# Reading the interface between a minibinder and a bacterial ATP-binding protein

Our target is a bacterial ATP-binding protein, or possibly one domain of it. The site is a largely helical surface that takes in some strand and loop, and it mixes hydrophobic side chains with charged ones.

Target sequence: MTWRCSGRSNARCHRDGSAVASRLIIVCGLPGSGKTTRAKELETRHGAVRLSPDEWMDALGIDLWDEARRAGVEALQWQLARQLLARGLTVIIEWGTWGRSERDRLRTQARALGANVELHYLSATVDELLERVQRRGMESPPITREALLGWMQIFQAPTPDEVALFDAPTPV

Starting design: MAELNLETDDKEEGRAYLRESLARVMDGGGDAESLRYFLRVLRAYVQRFVSDEDDFRELFRELQEALREYIERRARERR

Here is the predicted structure of the unmutated complex.
């Protein structure tokens, strides 16, 4: 699907009015898909607030596989995100957002705050994912092909119908 | 530096540092410097005062409440 970019530059002309919508950017994909690289690029491009659960968990000394504490970090990040969106800011979340229902909930809640919502889905083959996670060497124990294949079966990749529910990315 | 004493033995002082650093994030619009500082304060607090799951649950609840209180205070200040 190709995004329809308007040629209009007036998005910034609305910055000081309440008509300028804040923006939630969801970066979605499996480990090794490039979510952090894309999120950092978007952070710079938009002057956005990037909320990375991995960075927060690392700073807190929490095992990245501790699902209960990760959920707590994400809940806090979401509460922060909602407040920043209400103030007209752009927020990037790079949670995995593997499930369709989670993405639906985030989209619906952001829109209730008046925000536009973008989805940046990063897909890759299992070979590409494996190569990237092994090159990073960040996981202990190392991520195996079998783990990635299992995660790919759990991951609910966005369909074109779902992508159509999101707003087009803003050209910068 | 007067870096705040992030290694304080006083839990209530540590909580005050958390609230202040979180408010700084909100005041600065979530800039990277404020976020890094908040995470430093949070790490120091966890290292000193958080030892089990109940402590983590309490900490996260308090941080969510601090955000709510900040928003309410700022709304009152604008009126």

The binder has 79 residues and three helices. Its first helix meets the target around Leu80, its second lies against target Trp56, Ala59 and Leu60, and its third runs along the target from Arg69 to Gln83. Every structure and binding effect here is computed rather than measured. Each mutant is built from the current lead and compared with it, beginning with the starting design.

## Leu42→Glu

Would Leu42→Glu disrupt binding to the target? Yes, binding is predicted to suffer. Leu42, on the binder's second helix, rests against target Leu60, and the mutant has no reliable bound arrangement. A carboxylate is costly to strip of water, and a leucine neighbour probably offers nothing in return.

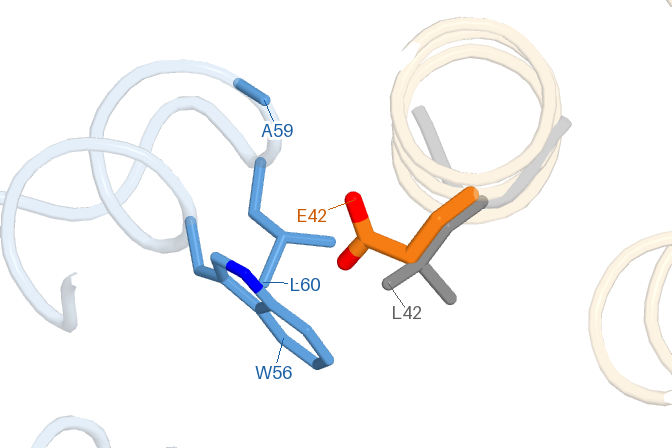
Leu42→Glu is laid onto the earlier pose, with the old side chain gray, the new one orange, and target Trp56, Ala59 and Leu60 blue. Throughout, dashed lines are the polar contacts of just the one model drawn; the description keeps to bonds found in a majority of the models.

## Arg43→Val

Does Arg43→Val reduce the binder's affinity? Yes, predicted affinity falls. Arg43, next along the second helix, lies against target Ala59 and hydrogen-bonds to its backbone. The mutant's placement is uncertain, but valine is short and its side chain cannot hydrogen-bond, so lost reach and polarity are plausible causes.

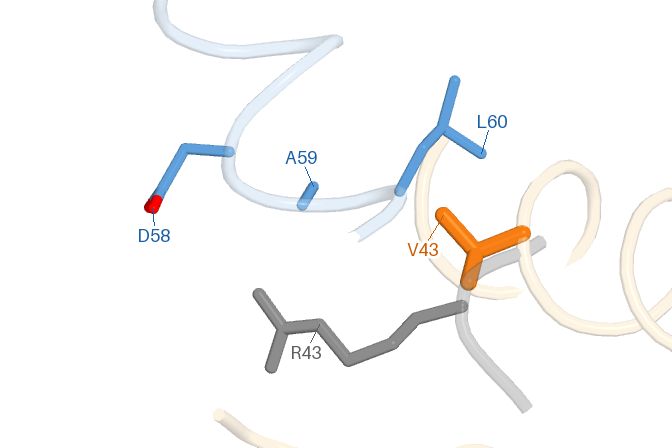
Arg43→Val is shown beside target Asp58, Ala59 and Leu60.

## Leu39→Ala

Should we expect Leu39→Ala to leave binding intact, or alter it? The prediction is that it alters it for the worse. Binder Leu39 covers target Trp56 and Ala59, and with alanine no convincing complex emerges. A lone methyl group is probably too small to cover the broad tryptophan ring.

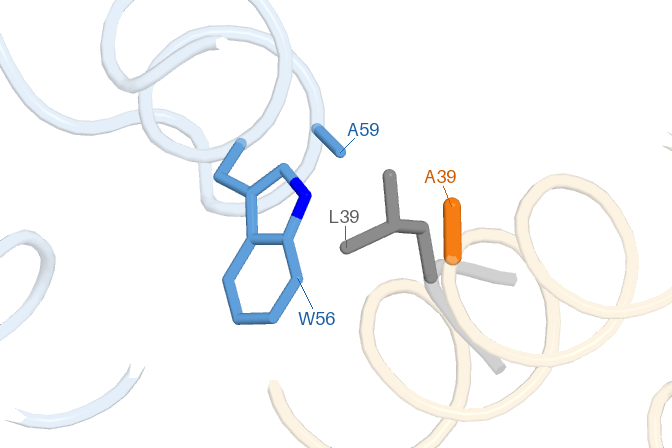
Leu39→Ala appears with target Trp56 and Ala59.

## Met26→Gln

Is Met26→Gln beneficial, detrimental or neutral? Detrimental, by computation. From the binder's first helix, Met26 nestles among target Leu80, Gln83 and Leu84, with a backbone hydrogen bond to Arg87. The mutant cannot be placed with confidence. Glutamine is similar in length, which suggests that its polar amide suits these leucines poorly.

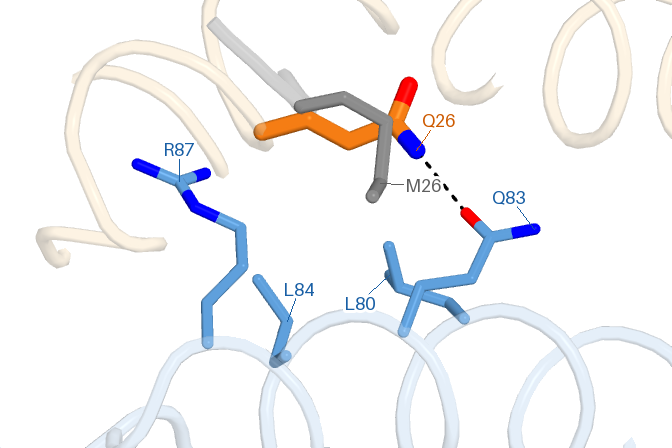
Met26→Gln is shown among target Leu80, Gln83, Leu84 and Arg87.

## Val46→Ala

Does the binder hold the target better with Val46→Ala? Yes, it is predicted to. On the second helix, valine only grazes target Leu60, whereas the smaller alanine settles against it. Binder Phe60 now reaches that leucine too, and binder Arg43 trades its hydrogen bond to the target's Ala59 backbone for a salt bridge with Asp58.

Removing a branched side chain may let the helices seat more closely, and alanine also favors helix formation. This mutant becomes the current lead.

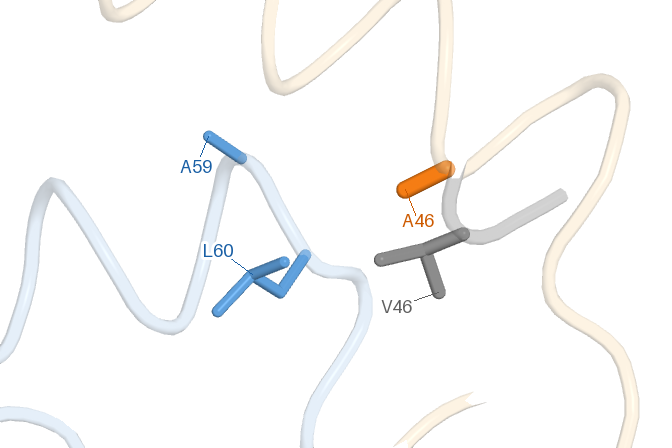
Val46→Ala is drawn next to target Ala59 and Leu60.

## Glu53→Arg

What would you expect Glu53→Arg to do to binding strength, if anything? Probably weaken it, and the computed loss is large. Glu53, on the binder's third helix, forms a salt bridge with target Arg69. The mutant finds no dependable pose, presumably because attraction has turned into repulsion between positive charges.

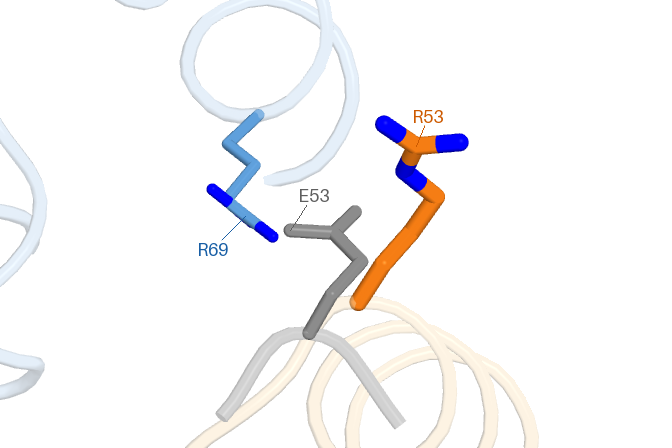
Glu53→Arg is shown with target Arg69.

## Leu35→Gln

Would Leu35→Gln disrupt binding? No, predicted binding is greatly enhanced. Early in the binder's second helix, Leu35 merely brushes target Val49, Arg50, Leu51 and Trp56. Glutamine instead hydrogen-bonds to the backbone of Arg50.

That backbone belongs to a strand, and an available strand backbone offers polar groups that an amide can pair with and leucine cannot. This likely explains the gain. Gln35 joins Ala46 in the current lead.

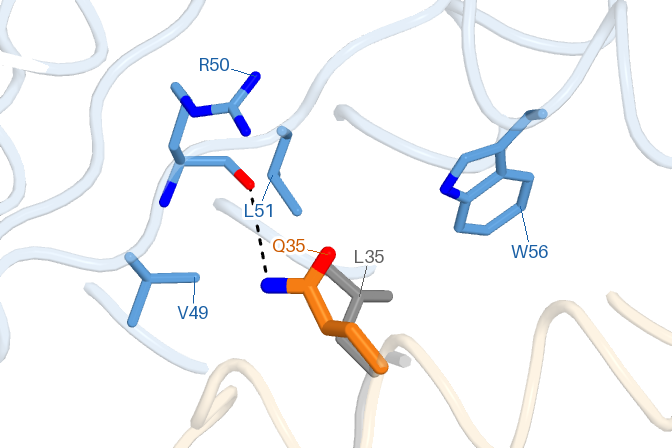
Leu35→Gln appears alongside target Val49, Arg50, Leu51 and Trp56.

## Gln35→Asp

Does Gln35→Asp lower affinity for the target? Yes, modelled affinity drops sharply. Binder Gln35 bonds to the target's Arg50 backbone, while the mutant yields no trustworthy complex. Aspartate is shorter, charged and unable to donate a side-chain hydrogen bond, so polarity alone seems insufficient here.

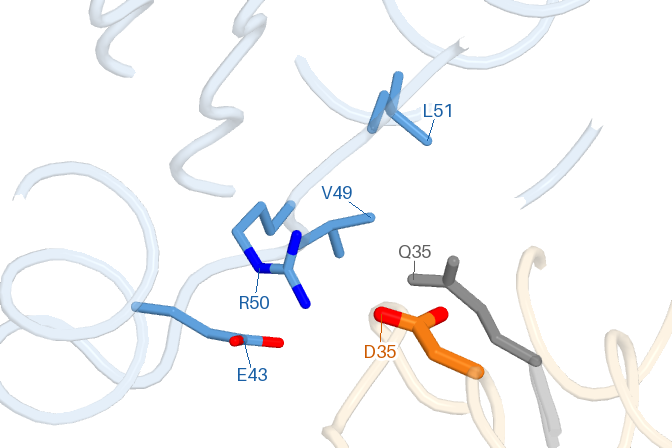
Gln35→Asp is shown with target Glu43, Val49, Arg50 and Leu51.

## Val25→Arg

Will Val25→Arg leave binding as it is, or shift it? Predicted binding shifts far for the worse. Val25, on the binder's first helix, leans on target Leu80, but arginine only skims target Val49, Arg50 and Leu51. Binder Gln35 loses its hydrogen bond, and new packing by binder Met26, Leu42 and Leu67 does not compensate. The long, charged side chain may be disturbing the fit along the strand.

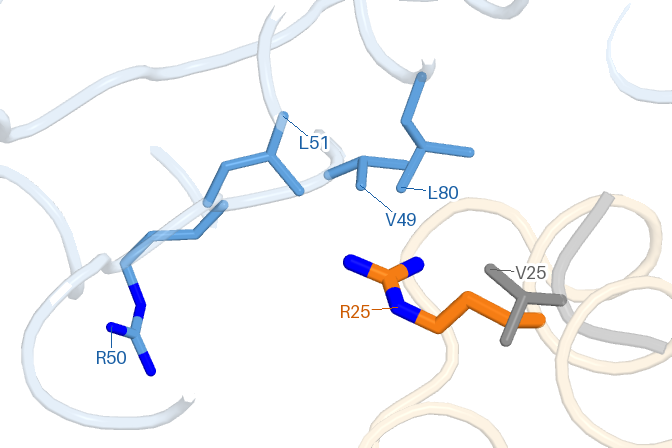
Val25→Arg is drawn with target Val49, Arg50, Leu51 and Leu80.

## Glu53→Ile

Which word fits Glu53→Ile: beneficial, detrimental or neutral? Detrimental, and severely so in the prediction. Isoleucine cannot replace the binder's salt bridge to target Arg69, and the bound arrangement becomes uncertain. Since an uncharged replacement also fares badly, the attraction itself appears to matter, beyond simply avoiding repulsion.

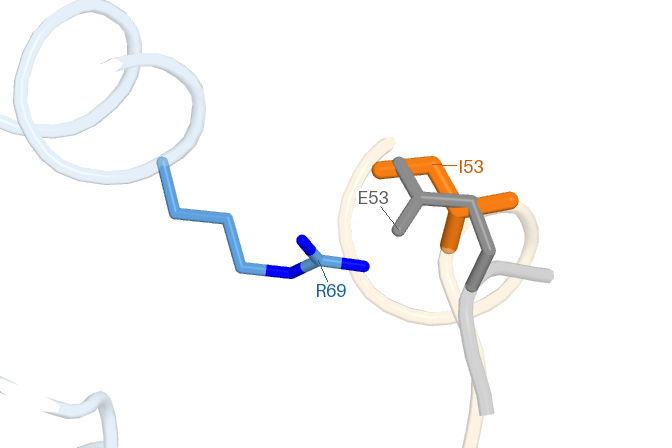
Glu53→Ile appears beside target Arg69.

## Leu42→Gln and Arg74→Trp

Is binding better with Leu42→Gln and Arg74→Trp together? No, it is predicted to be far worse. Binder Gln42 still touches target Leu60. On the third helix, Trp74 lies against target Arg87, where Arg74 brings a like charge close. Binder Leu67 gains target Leu80, while binder Phe60 loses target Leu76.

An amide on a hydrophobic surface is a reasonable suspect, given the glutamate result at position 42, but this pair cannot assign the blame.

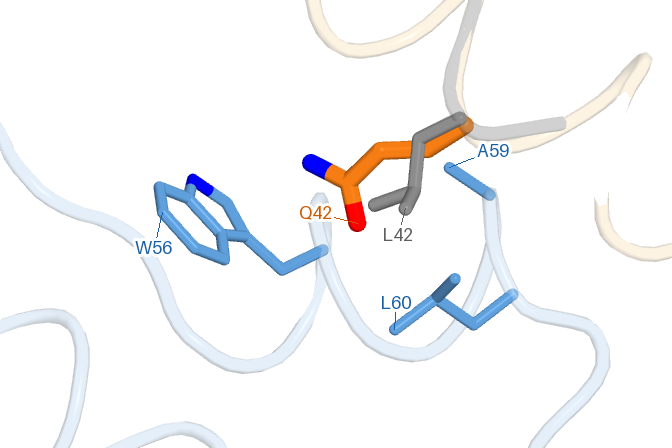
Leu42→Gln is shown near target Trp56, Ala59 and Leu60.

## Leu39→Gln and Phe56→Tyr

What might Leu39→Gln with Phe56→Tyr do to the strength of binding? The pair is expected to weaken it. Binder Gln39 keeps target Trp56, gives up Ala59 and hydrogen-bonds to Glu55. On the third helix, Tyr56 keeps target Ile62 and Arg69 and adds a hydrogen bond to the Leu60 backbone. The new bonds may not repay the cost of taking polar groups out of water, though neither change is tested alone.

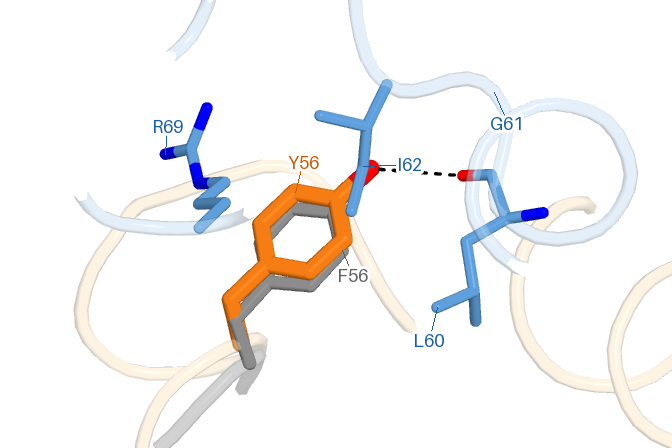
Phe56→Tyr is drawn with target Leu60, Gly61, Ile62 and Arg69.

## Phe38→Pro

Would Phe38→Pro disrupt binding? Yes, the computed disruption is severe. Binder Phe38 presses on target Trp56, whereas proline makes no lasting contact and the pose shifts. Binder Gln35 and Leu42 find new contacts, but Leu39 leaves target Ala59 and Arg43 loses a hydrogen bond to the target's Asp58 backbone. Besides removing an aromatic ring, proline probably distorts the second helix.

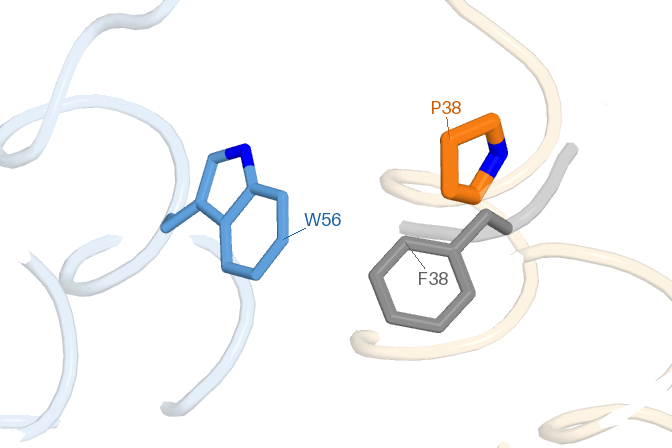
Phe38→Pro is shown next to target Trp56.

## Leu39→Arg

Does Leu39→Arg reduce affinity? No, predicted affinity stays about the same. The binder's arginine loses leucine's contact with target Ala59, but still covers Trp56 and forms a salt bridge with Glu55 while lying against it. Its long hydrocarbon stem seems to stand in for leucine as alanine cannot. The current lead keeps Leu39.

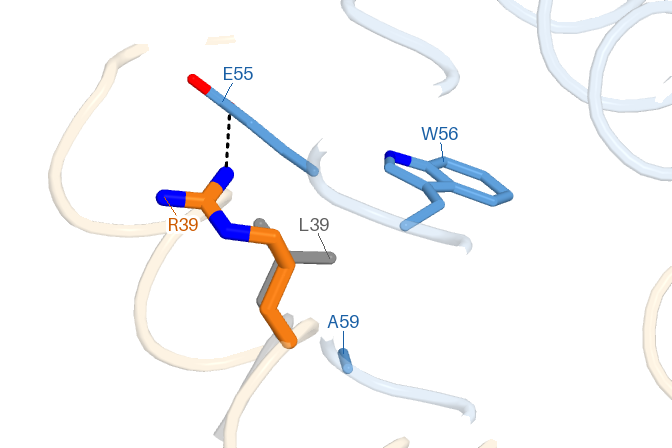
Leu39→Arg appears with target Glu55, Trp56 and Ala59.

## Phe56→Ile and Arg74→Trp

Should Phe56→Ile with Arg74→Trp leave binding intact, or alter it? Alter it for the worse, as modelled. Binder Ile56 meets target Ile62 and Arg69, just as phenylalanine does, and binder Trp74 again replaces a like-charge approach with contact on target Arg87. These contacts do not explain the loss. Trp74 is never tried alone, so its own effect remains unknown.

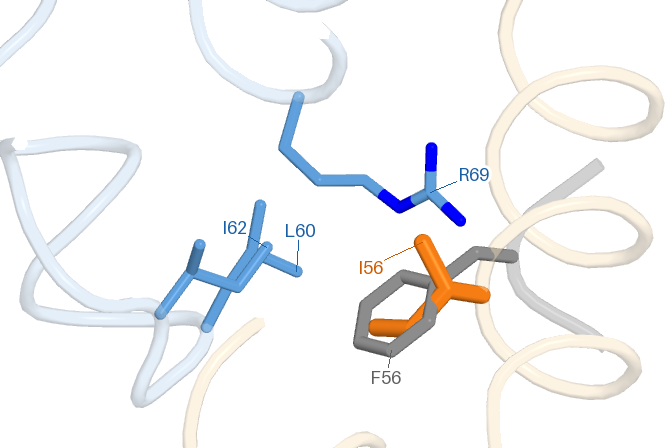
Phe56→Ile is shown beside target Leu60, Ile62 and Arg69.

## Phe60→Gln

Would you call Phe60→Gln beneficial, detrimental or neutral? It is predicted to be strongly detrimental. From the binder's third helix, Phe60 spans target Leu60, Val73 and Leu76, while glutamine scarcely reaches target Gly72 and Leu76. The ring apparently fills a hydrophobic space that a slimmer, polar side chain cannot.

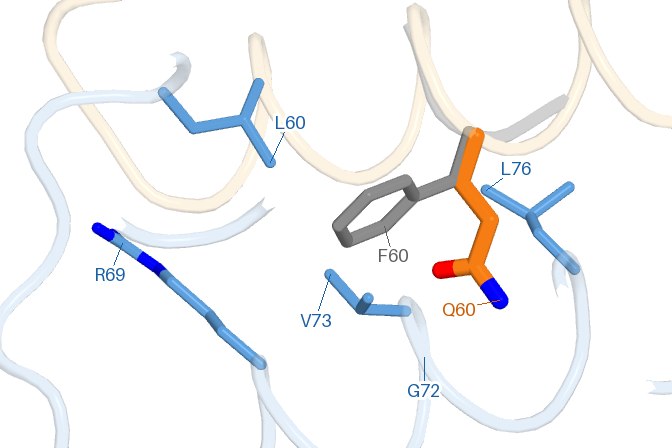
Phe60→Gln is drawn among target Leu60, Arg69, Gly72, Val73 and Leu76.

## Gln64→Phe

Does the binder bind better with Gln64→Phe? No, computed binding is about the same. A turn further along the third helix, Gln64 touches target Leu76, and phenylalanine extends that contact to Ala75 and Gln79. Covering more surface seems to bring no net benefit here, and the change is not kept.

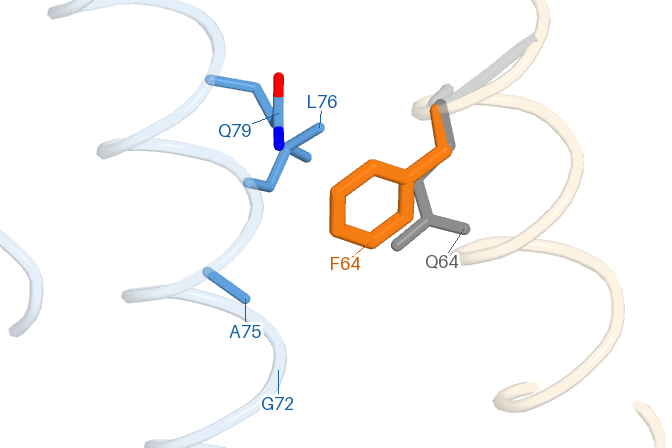
Gln64→Phe appears with target Gly72, Ala75, Leu76 and Gln79.

## Gln64→Gly and Leu67→Ile

What do you expect Gln64→Gly with Leu67→Ile to do to binding, if anything? Probably strengthen it, according to the prediction. Binder Gly64 largely withdraws from target Leu76, making only faint contact with it and Gln79. Binder Ile67 keeps leucine's contact with target Gln79 and adds Leu80, against which binder Leu22 now replaces Val25.

The helices may be settling more snugly around target Leu80, although neither change can claim the credit alone. Both are carried forward.

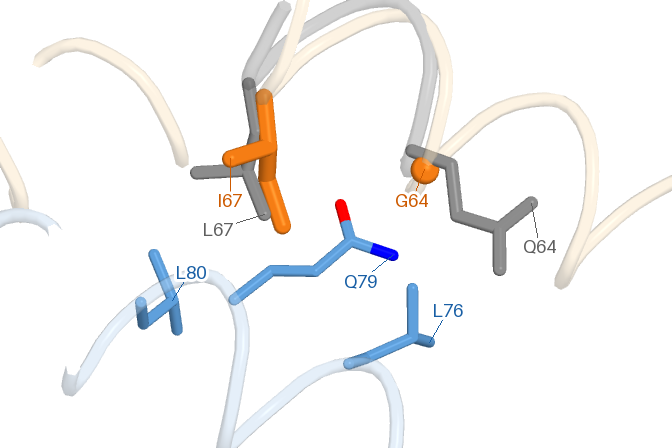
Gln64→Gly and Leu67→Ile are shown with target Leu76, Gln79 and Leu80.

## What this target wants from a binder

The best design overall combines Leu35→Gln, Val46→Ala, Gln64→Gly and Leu67→Ile. It is predicted to bind far better than the start, with a confidently modelled interface.

Final design: MAELNLETDDKEEGRAYLRESLARVMDGGGDAESQRYFLRVLRAYAQRFVSDEDDFRELFRELGEAIREYIERRARERR

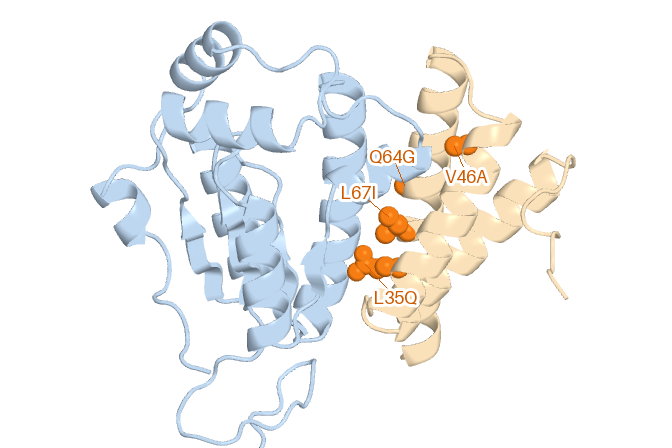
The whole complex shows the target in pale blue, the binder in pale orange, and side chains that differ from the start as orange spheres.

The predictions favor a hydrophobic centre, with binder Phe38 on target Trp56, Leu42 and a small Ala46 on target Leu60, and a bulky Phe60 reaching across to target Val73 and Leu76. Around target Leu80 they favor nonpolar side chains, such as binder Met26 and Ile67, the latter tested only with Gly64. Binder position 39 seems to need a long hydrocarbon portion, from leucine or arginine, and phenylalanine remains the best-supported choice at 56.

Around that centre, they favor specific polar partners on the binder: an amide at 35 for the target's Arg50 backbone, arginine at 43 for target Asp58, and a negative charge at 53 for target Arg69.

They disfavor polar replacements at binder positions 26, 42 and 60, short side chains at 39 and 43, arginine at 25, aspartate at 35, proline at 38 and loss of the acid at 53. Extra contact alone does not reliably improve predicted binding, so each side chain should match the size and chemistry of the patch it faces.